A threonine on one helix of the target, tRNA (guanine-N(7)-)-methyltransferase from Mycoplasmopsis agalactiae, stood out at the binding site: in the starting model, an 85-residue minibinder met it with both hydrophobic packing and hydrogen bonds.

Target sequence: MRLRYDKNAEGKLEMFNYLIKQGDSKILLDDKTVLEIGMGKGEMIVELAKAHPELNFIGLEKYPTVAAKCIKKANEYNLSNFKILIDDAFKVDEIFEGQCKVIWLTFSDPWPKARHEKRRLTHPLFLEKYRKILDKDGILKFKSDNDGLYEFSLSSLQNSNWRIIDHGIDLHNSKYNENNYQTGYERKWSARGKKINYIFAQKGE

Starting binder: RRRRSSSSSSSGGLSVIILLLLFFFLFPEVSEGSPAGRAAKAAFDAILDDDDDDFDEDEDQAEGRRILAILGLTEAEVEALVRAQ

The two are predicted to dock like this:
Amino acid sequence: MRLRYDKNAEGKLEMFNYLIKQGDSKILLDDKTVLEIGMGKGEMIVELAKAHPELNFIGLEKYPTVAAKCIKKANEYNLSNFKILIDDAFKVDEIFEGQCKVIWLTFSDPWPKARHEKRRLTHPLFLEKYRKILDKDGILKFKSDNDGLYEFSLSSLQNSNWRIIDHGIDLHNSKYNENNYQTGYERKWSARGKKINYIFAQKGE
Amino acid sequence: RRRRSSSSSSSGGLSVIILLLLFFFLFPEVSEGSPAGRAAKAAFDAILDDDDDDFDEDEDQAEGRRILAILGLTEAEVEALVRAQ
């Protein structure tokens, strides 16, 4: 196969620029950064990045195939304020340095069996990692279709020195829906009548 | 048996799916130049266009390696081509 440099490849190299290049140095967060942990196909975070050019967005996704779908979508929008990291959420306090404005947890895996409790992204082990990288005025934002995960998450936050700002069981009929950007997963299940739970919290001292 | 993705085995390199994504974007003539190239691109697009919430990353990685075999390339060759850009 004979391959030649394509001048249009410079535009396609921008697609590669969405990926955070992992090295020995930590990735810096600041109070203009929004982090989504488990961003999925990026249907929410890319729309947020497009709507808020004054903020920087980082999506963390464990699975390369899912991240590839997000990269394709981000490239279609030609975003300049969006980066993708392919890594395990458990390493978030090893990866990042500094403190961000928002951490989003969107439709994370509920791990319904008790023996898998520590895998839940709202388990105290994860909440302590988020405390390190969330600004003192920053907000942890959670939404899910799973009622068991919602109840667990409320208890976990309350027992881990987090201040619940607000929460509810029907995001789409709440005052927060005006600024809610739905994921594809969210649209699919809400169209089937599933109500979406939400929690907004700030770290405690 | 449920397993974590092969991310632990590729700590220094890109996954085959990311490599193929970059490869087809950098070398678009491959998808048009031969029956093998068209078949490989179609198979890759099927992975990315799958809207199913239920996925298996190990199965997708295996399909990615099958796509490389259709192209007659190894992961190392594709990585070298991508990084040379």

All structures described here were computed, and every gain, loss or lack of change was likewise an estimate rather than a measurement. Each variant added binder mutations to the working design, meaning the best design up to that point.

Pro28Gln with Glu57Ile was predicted to be deleterious and was dropped. Binder Pro28, in helix 2, had no steady contact, but Glu57, in helix 4, had rested against target Tyr63, Pro64 and Thr65 and hydrogen-bonded to the threonine's backbone and side chain. Isoleucine cannot make those bonds, a plausible cause, although the mutations were not separated and the variant could not be placed reliably on the target.

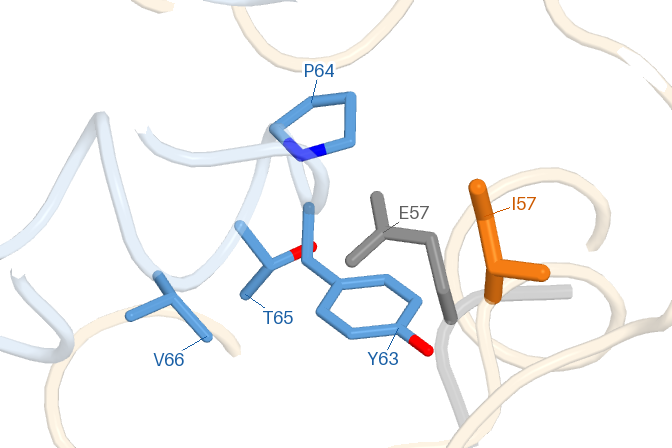
Glu57Ile beside target Tyr63, Pro64, Thr65 and Val66, with the old side chain gray, the new one orange and target residues blue. In every panel, a dashed line is a polar contact in that particular model; the text counts only contacts that most of the models share.

Phe25Tyr, in helix 1, was predicted to be neutral and was not kept. Phenylalanine had touched target Met15, while tyrosine also reached Gly11 and Lys12 and hydrogen-bonded to their backbones. The binder shifted and its N-terminus found new contacts, but its Arg2 came near target Arg119, a possibly offsetting repulsion.

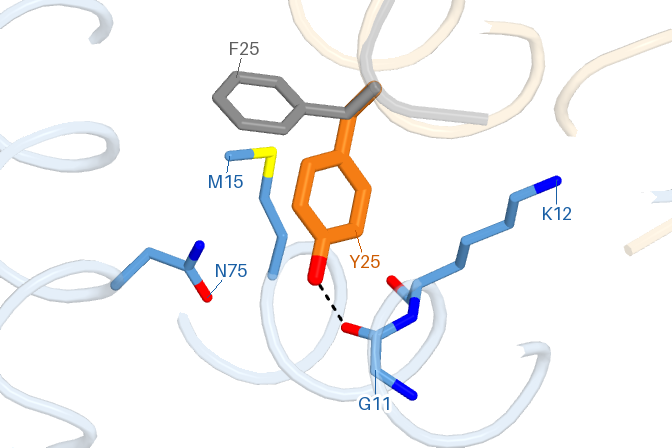
Phe25Tyr with target Gly11, Lys12, Met15 and Asn75.

The Ile47Thr variant was predicted to bind more weakly and was discarded. The isoleucine, in helix 3, had only grazed target Thr65 and Lys69, so its contacts explained little. The variant had no dependable binding geometry, perhaps because the more polar threonine unsettled the helix.

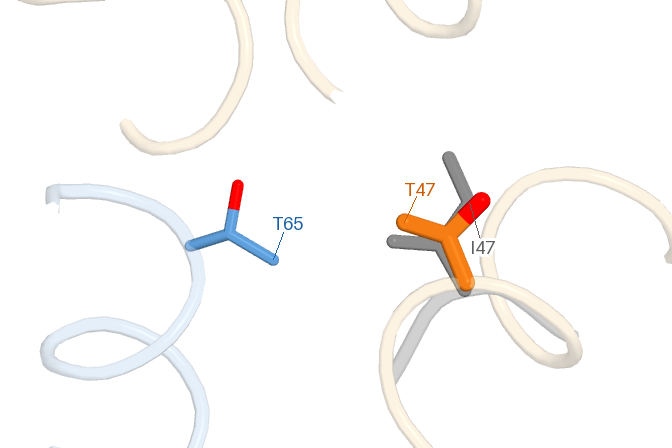
Ile47Thr near target Thr65.

Val30Tyr and Asp60Leu together were predicted to be tolerated, leaving the working design unchanged. Binder position 30, in helix 2, made no lasting contact either way, and leucine at 60, in helix 4, lay against target Thr65 as aspartate had. The binder moved and its N-terminal loop picked up contacts, without net benefit.

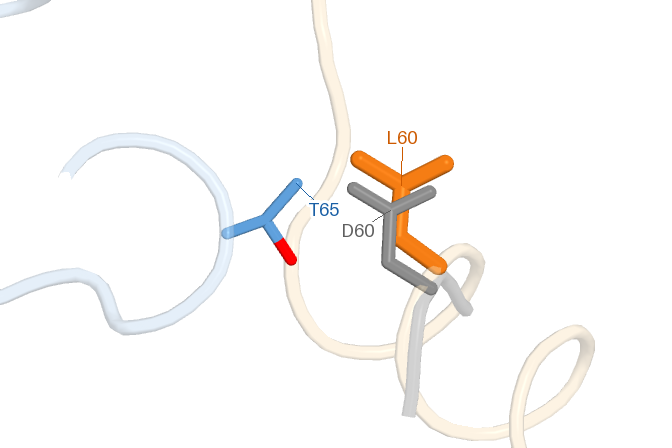
Asp60Leu next to target Thr65.

Leu22Phe was predicted to be beneficial and became the working design. Leucine at this helix 1 position had contacted only target Phe16, whereas phenylalanine spanned Met15, Phe16 and Leu19. The larger ring probably covered this hydrophobic patch more fully. Binder Ile18 also gained contact with target Pro64.

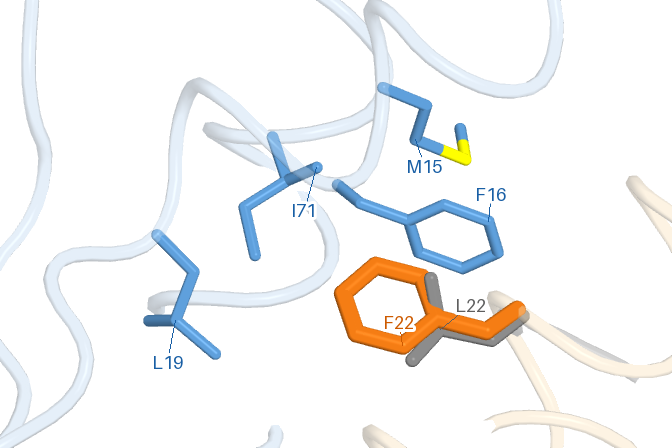
Leu22Phe among target Met15, Phe16, Leu19 and Ile71.

Adding Ser9Leu and Phe25His gave a variant predicted to bind more tightly, and both were carried forward. In the binder's N-terminal loop, Leu9 brushed target Lys62, where serine had had no steady partner. Binder Phe25 had by then been lying against target Gly11, Lys12 and Met15; histidine kept the latter two and hydrogen-bonded to the Lys12 backbone. A compact polar ring may suit this edge of the patch, but neither mutation was tested alone.

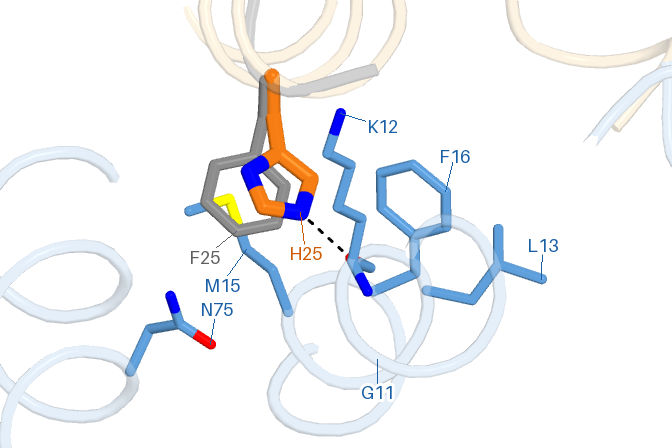
Phe25His with target Gly11, Lys12, Met15 and Phe16.

Arg1Asn, Arg3Ser and Asp51Tyr were jointly predicted to be damaging and were set aside. All lay in binder loops. Position 1 still skimmed target Phe107 and Asp109, while Ser3 and Tyr51 turned faint contacts with target Tyr63 and Lys41, respectively, into backbone hydrogen bonds. However, binder Asp53 lost its salt bridge to target Lys188 and its packing against Tyr185, which may have outweighed the gains here and elsewhere.

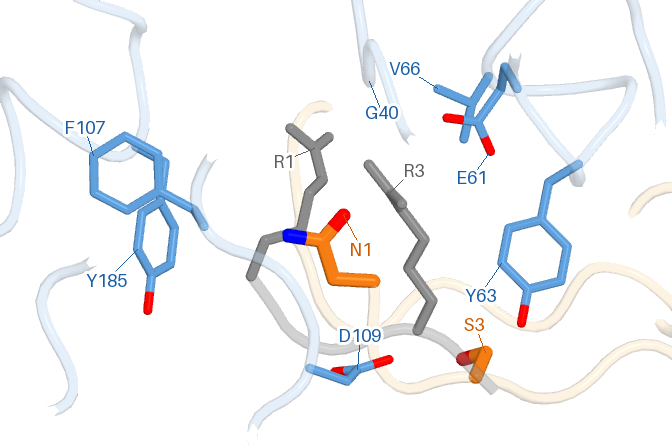
Arg3Ser and Arg1Asn with target residues including Tyr63, Phe107 and Asp109.

Weaker binding was predicted for Arg1Val with Leu21Val, so neither was retained. Binder Leu21, in helix 1, had reached target Met15, Ala68 and Ile71, and the shorter valine missed Ile71. That gap, or valine's lower helix propensity, could have been responsible, though it was not isolated. New N-terminal contacts, including binder Val1 against target Tyr185, did not compensate.

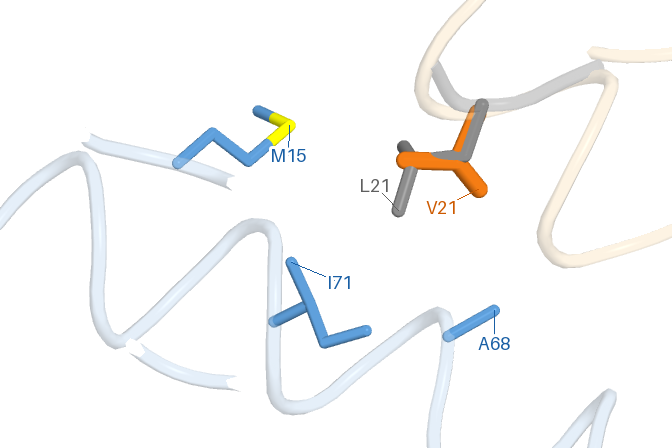
Leu21Val facing target Met15, Ala68 and Ile71.

Asp60Asn was predicted to be advantageous and joined the working design. Aspartate had simply leaned on target Thr65, and asparagine added a hydrogen bond to it. An amide is about the same size as a carboxylate but is uncharged and can donate hydrogen bonds, which may have suited a spot near binder Glu57. Binder Leu9 also settled against target Lys62.

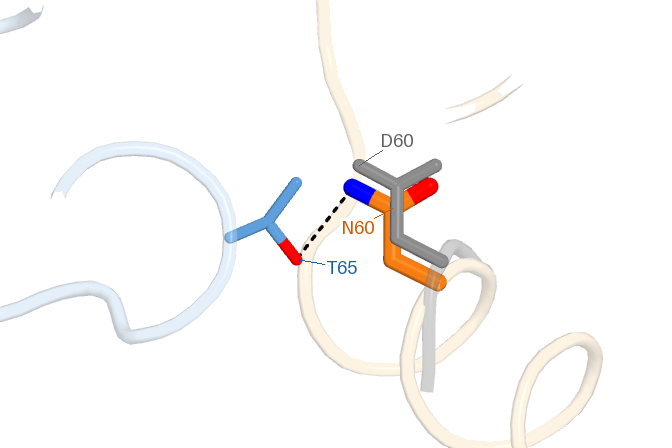
Asp60Asn beside target Thr65.

The combination of Phe55Asp, Glu57Val and Gln85Ile was predicted to be strongly deleterious and was abandoned. Binder Phe55, in a loop, had covered target Tyr63 and Val66, Glu57 had bonded to target Thr65, and the C-terminal Gln85 had touched target Tyr5 and Leu13. No trustworthy arrangement of the complex emerged. Removing an aromatic contact and the neighbouring hydrogen bonds together was a likely cause, but the blame could not be apportioned.

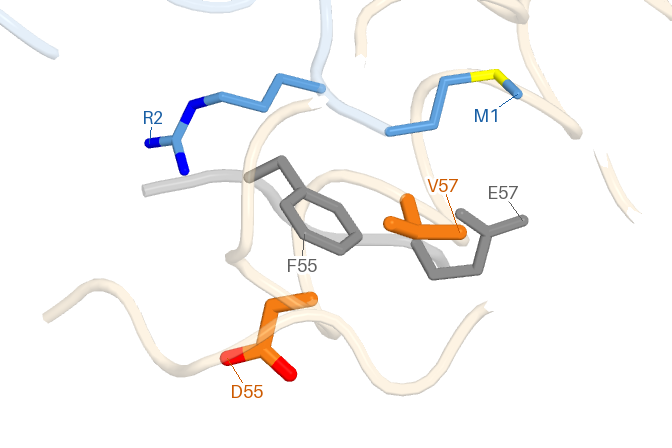
Glu57Val and Phe55Asp, with the old binder laid onto the new pose and target Met1 and Arg2 drawn.

Gln85Val alone was predicted to be neutral and was not adopted. Valine kept the contacts with target Tyr5 and Leu13 and added Phe16, while contacts elsewhere came and went. The binder's C-terminus seemed able to accept a small hydrophobic residue without profiting from it.

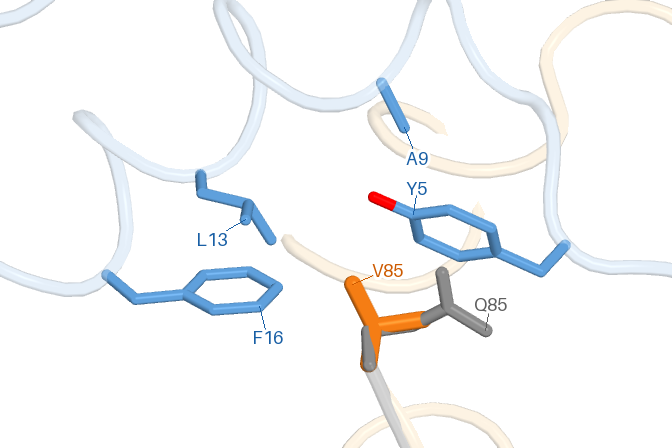
Gln85Val with target Tyr5, Ala9, Leu13 and Phe16.

Leu26Ala, Ser31Ala and Glu79Asp were predicted to be beneficial as a group, and all were kept. Alanine at 26, in helix 1, touched target Phe16 as leucine had. Binder positions 31 and 79, in helices 2 and 5, had no steady contact before or after. Some peripheral contacts disappeared, so the interface did not explain the gain.

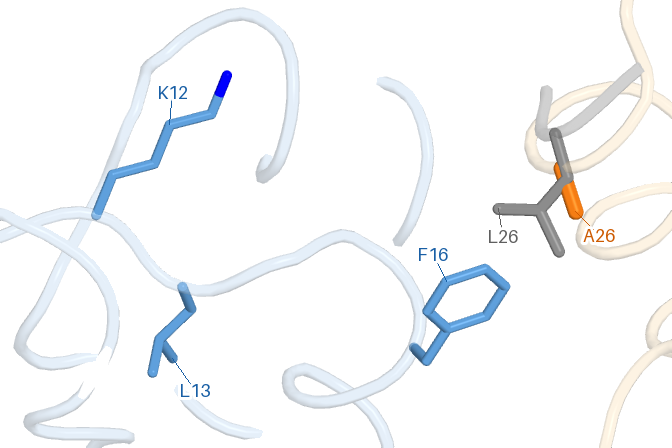
Leu26Ala near target Lys12, Leu13 and Phe16.

Ser6Gln, Leu9Ser and Phe55Trp were predicted to be tolerated together, and the working design stood. Binder positions 6 and 9 exchanged one glancing contact for another. Tryptophan covered target Tyr63 and Val66 just as phenylalanine had, suggesting room for either ring. Binder Asn60 lost its hydrogen bond to target Thr65, while binder Arg1 gained contacts with target Phe107 and Tyr185.

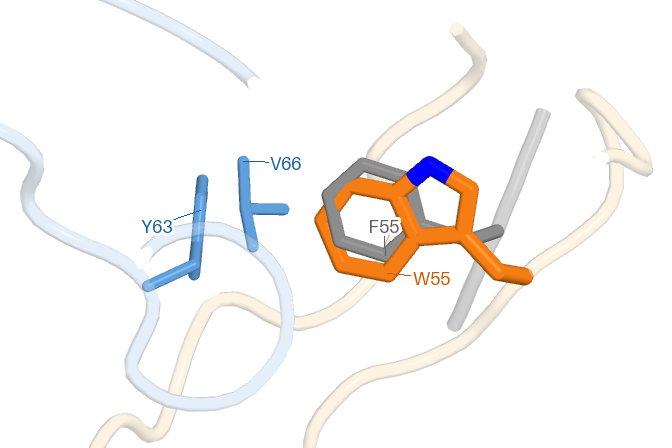
Phe55Trp against target Tyr63 and Val66.

For Asp50Ala, predicted binding was essentially unchanged, and the aspartate stayed. This binder loop residue hydrogen-bonded to target Lys69 through its backbone, and alanine did the same, which probably explained why the side chain mattered little.

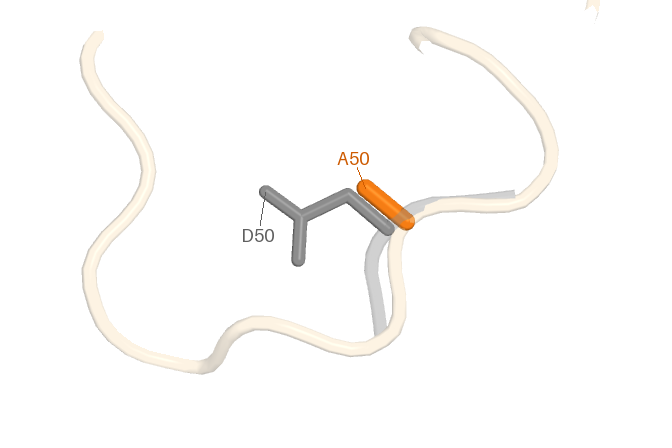
Asp50Ala, with no target residue close enough to be drawn.

The reversion Phe22Leu was predicted to be severely damaging, so phenylalanine remained. Leucine still touched target Met15 and Phe16 but no longer reached Leu19, and the binder shifted. Contacts gained elsewhere did not make up the difference. Single mutations in both directions thus supported the value of a large ring on this patch.

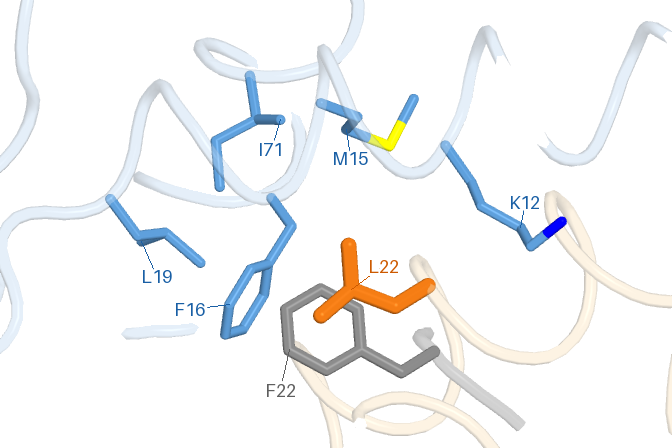
Phe22Leu with target Met15, Phe16, Leu19 and Ile71.

With Asn60Gln, the binder was predicted to bind more weakly, and asparagine was retained. Glutamine stayed against target Thr65 but made no hydrogen bond to it, perhaps because its extra methylene misplaced the amide. The bond was probably not the whole explanation, since an earlier variant had lost it without a net penalty.

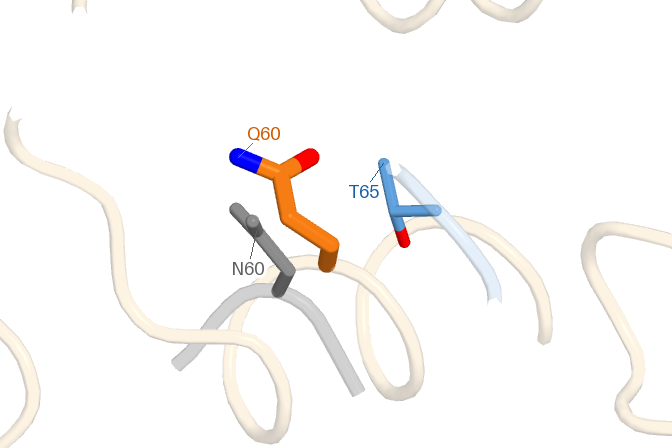
Asn60Gln next to target Thr65.

The best design overall carried Ser9Leu, Leu22Phe, Phe25His, Leu26Ala, Ser31Ala, Asp60Asn and Glu79Asp. It was predicted to bind far more tightly than the starting binder, and its interface was modelled with confidence.

Final binder: RRRRSSSSLSSGGLSVIILLLFFFHAFPEVAEGSPAGRAAKAAFDAILDDDDDDFDEDENQAEGRRILAILGLTEAEVDALVRAQ

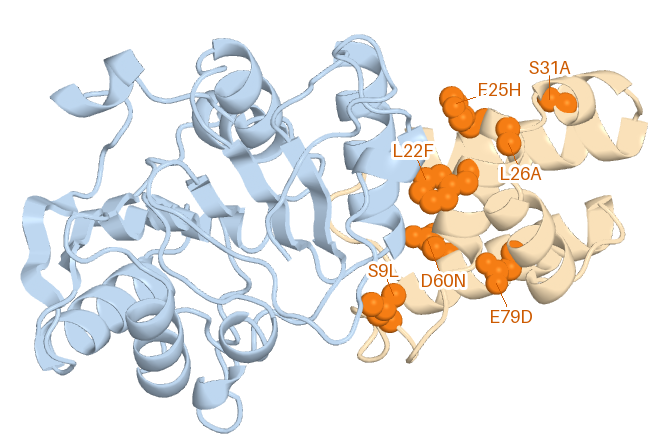
The whole final complex, with the target pale blue, the binder pale orange and side chains that differ from the start as orange spheres.

The predictions favored a binder whose helix 1 presented a hydrophobic face to the target. The clearest preference was for phenylalanine at 22, across target Met15, Phe16 and Leu19. Beside it, binder Leu21 reached target Ile71, and binder Ile18 lay on target Pro64, Ala68 and Ile86. Histidine at 25, which hydrogen-bonded to target Glu14 in the final model, and alanine at 26 fitted the patch's edge, though each arrived with other mutations.

Around target Thr65, the predictions favored hydrogen-bonding side chains of the appropriate length, glutamate at binder position 57 and asparagine at 60, with an aromatic residue at 55 over target Tyr63 and Val66. Binder Asp51 and Asp53 supplied negative charge opposite target Lys41 and Lys188, while positions 50 and 85 were more permissive. The predictions argued against leucine at 22, threonine at 47 and glutamine at 60 and, less certainly because those mutations came in groups, against shortening Leu21, placing an acid at 55 or replacing Glu57 with a hydrophobic residue.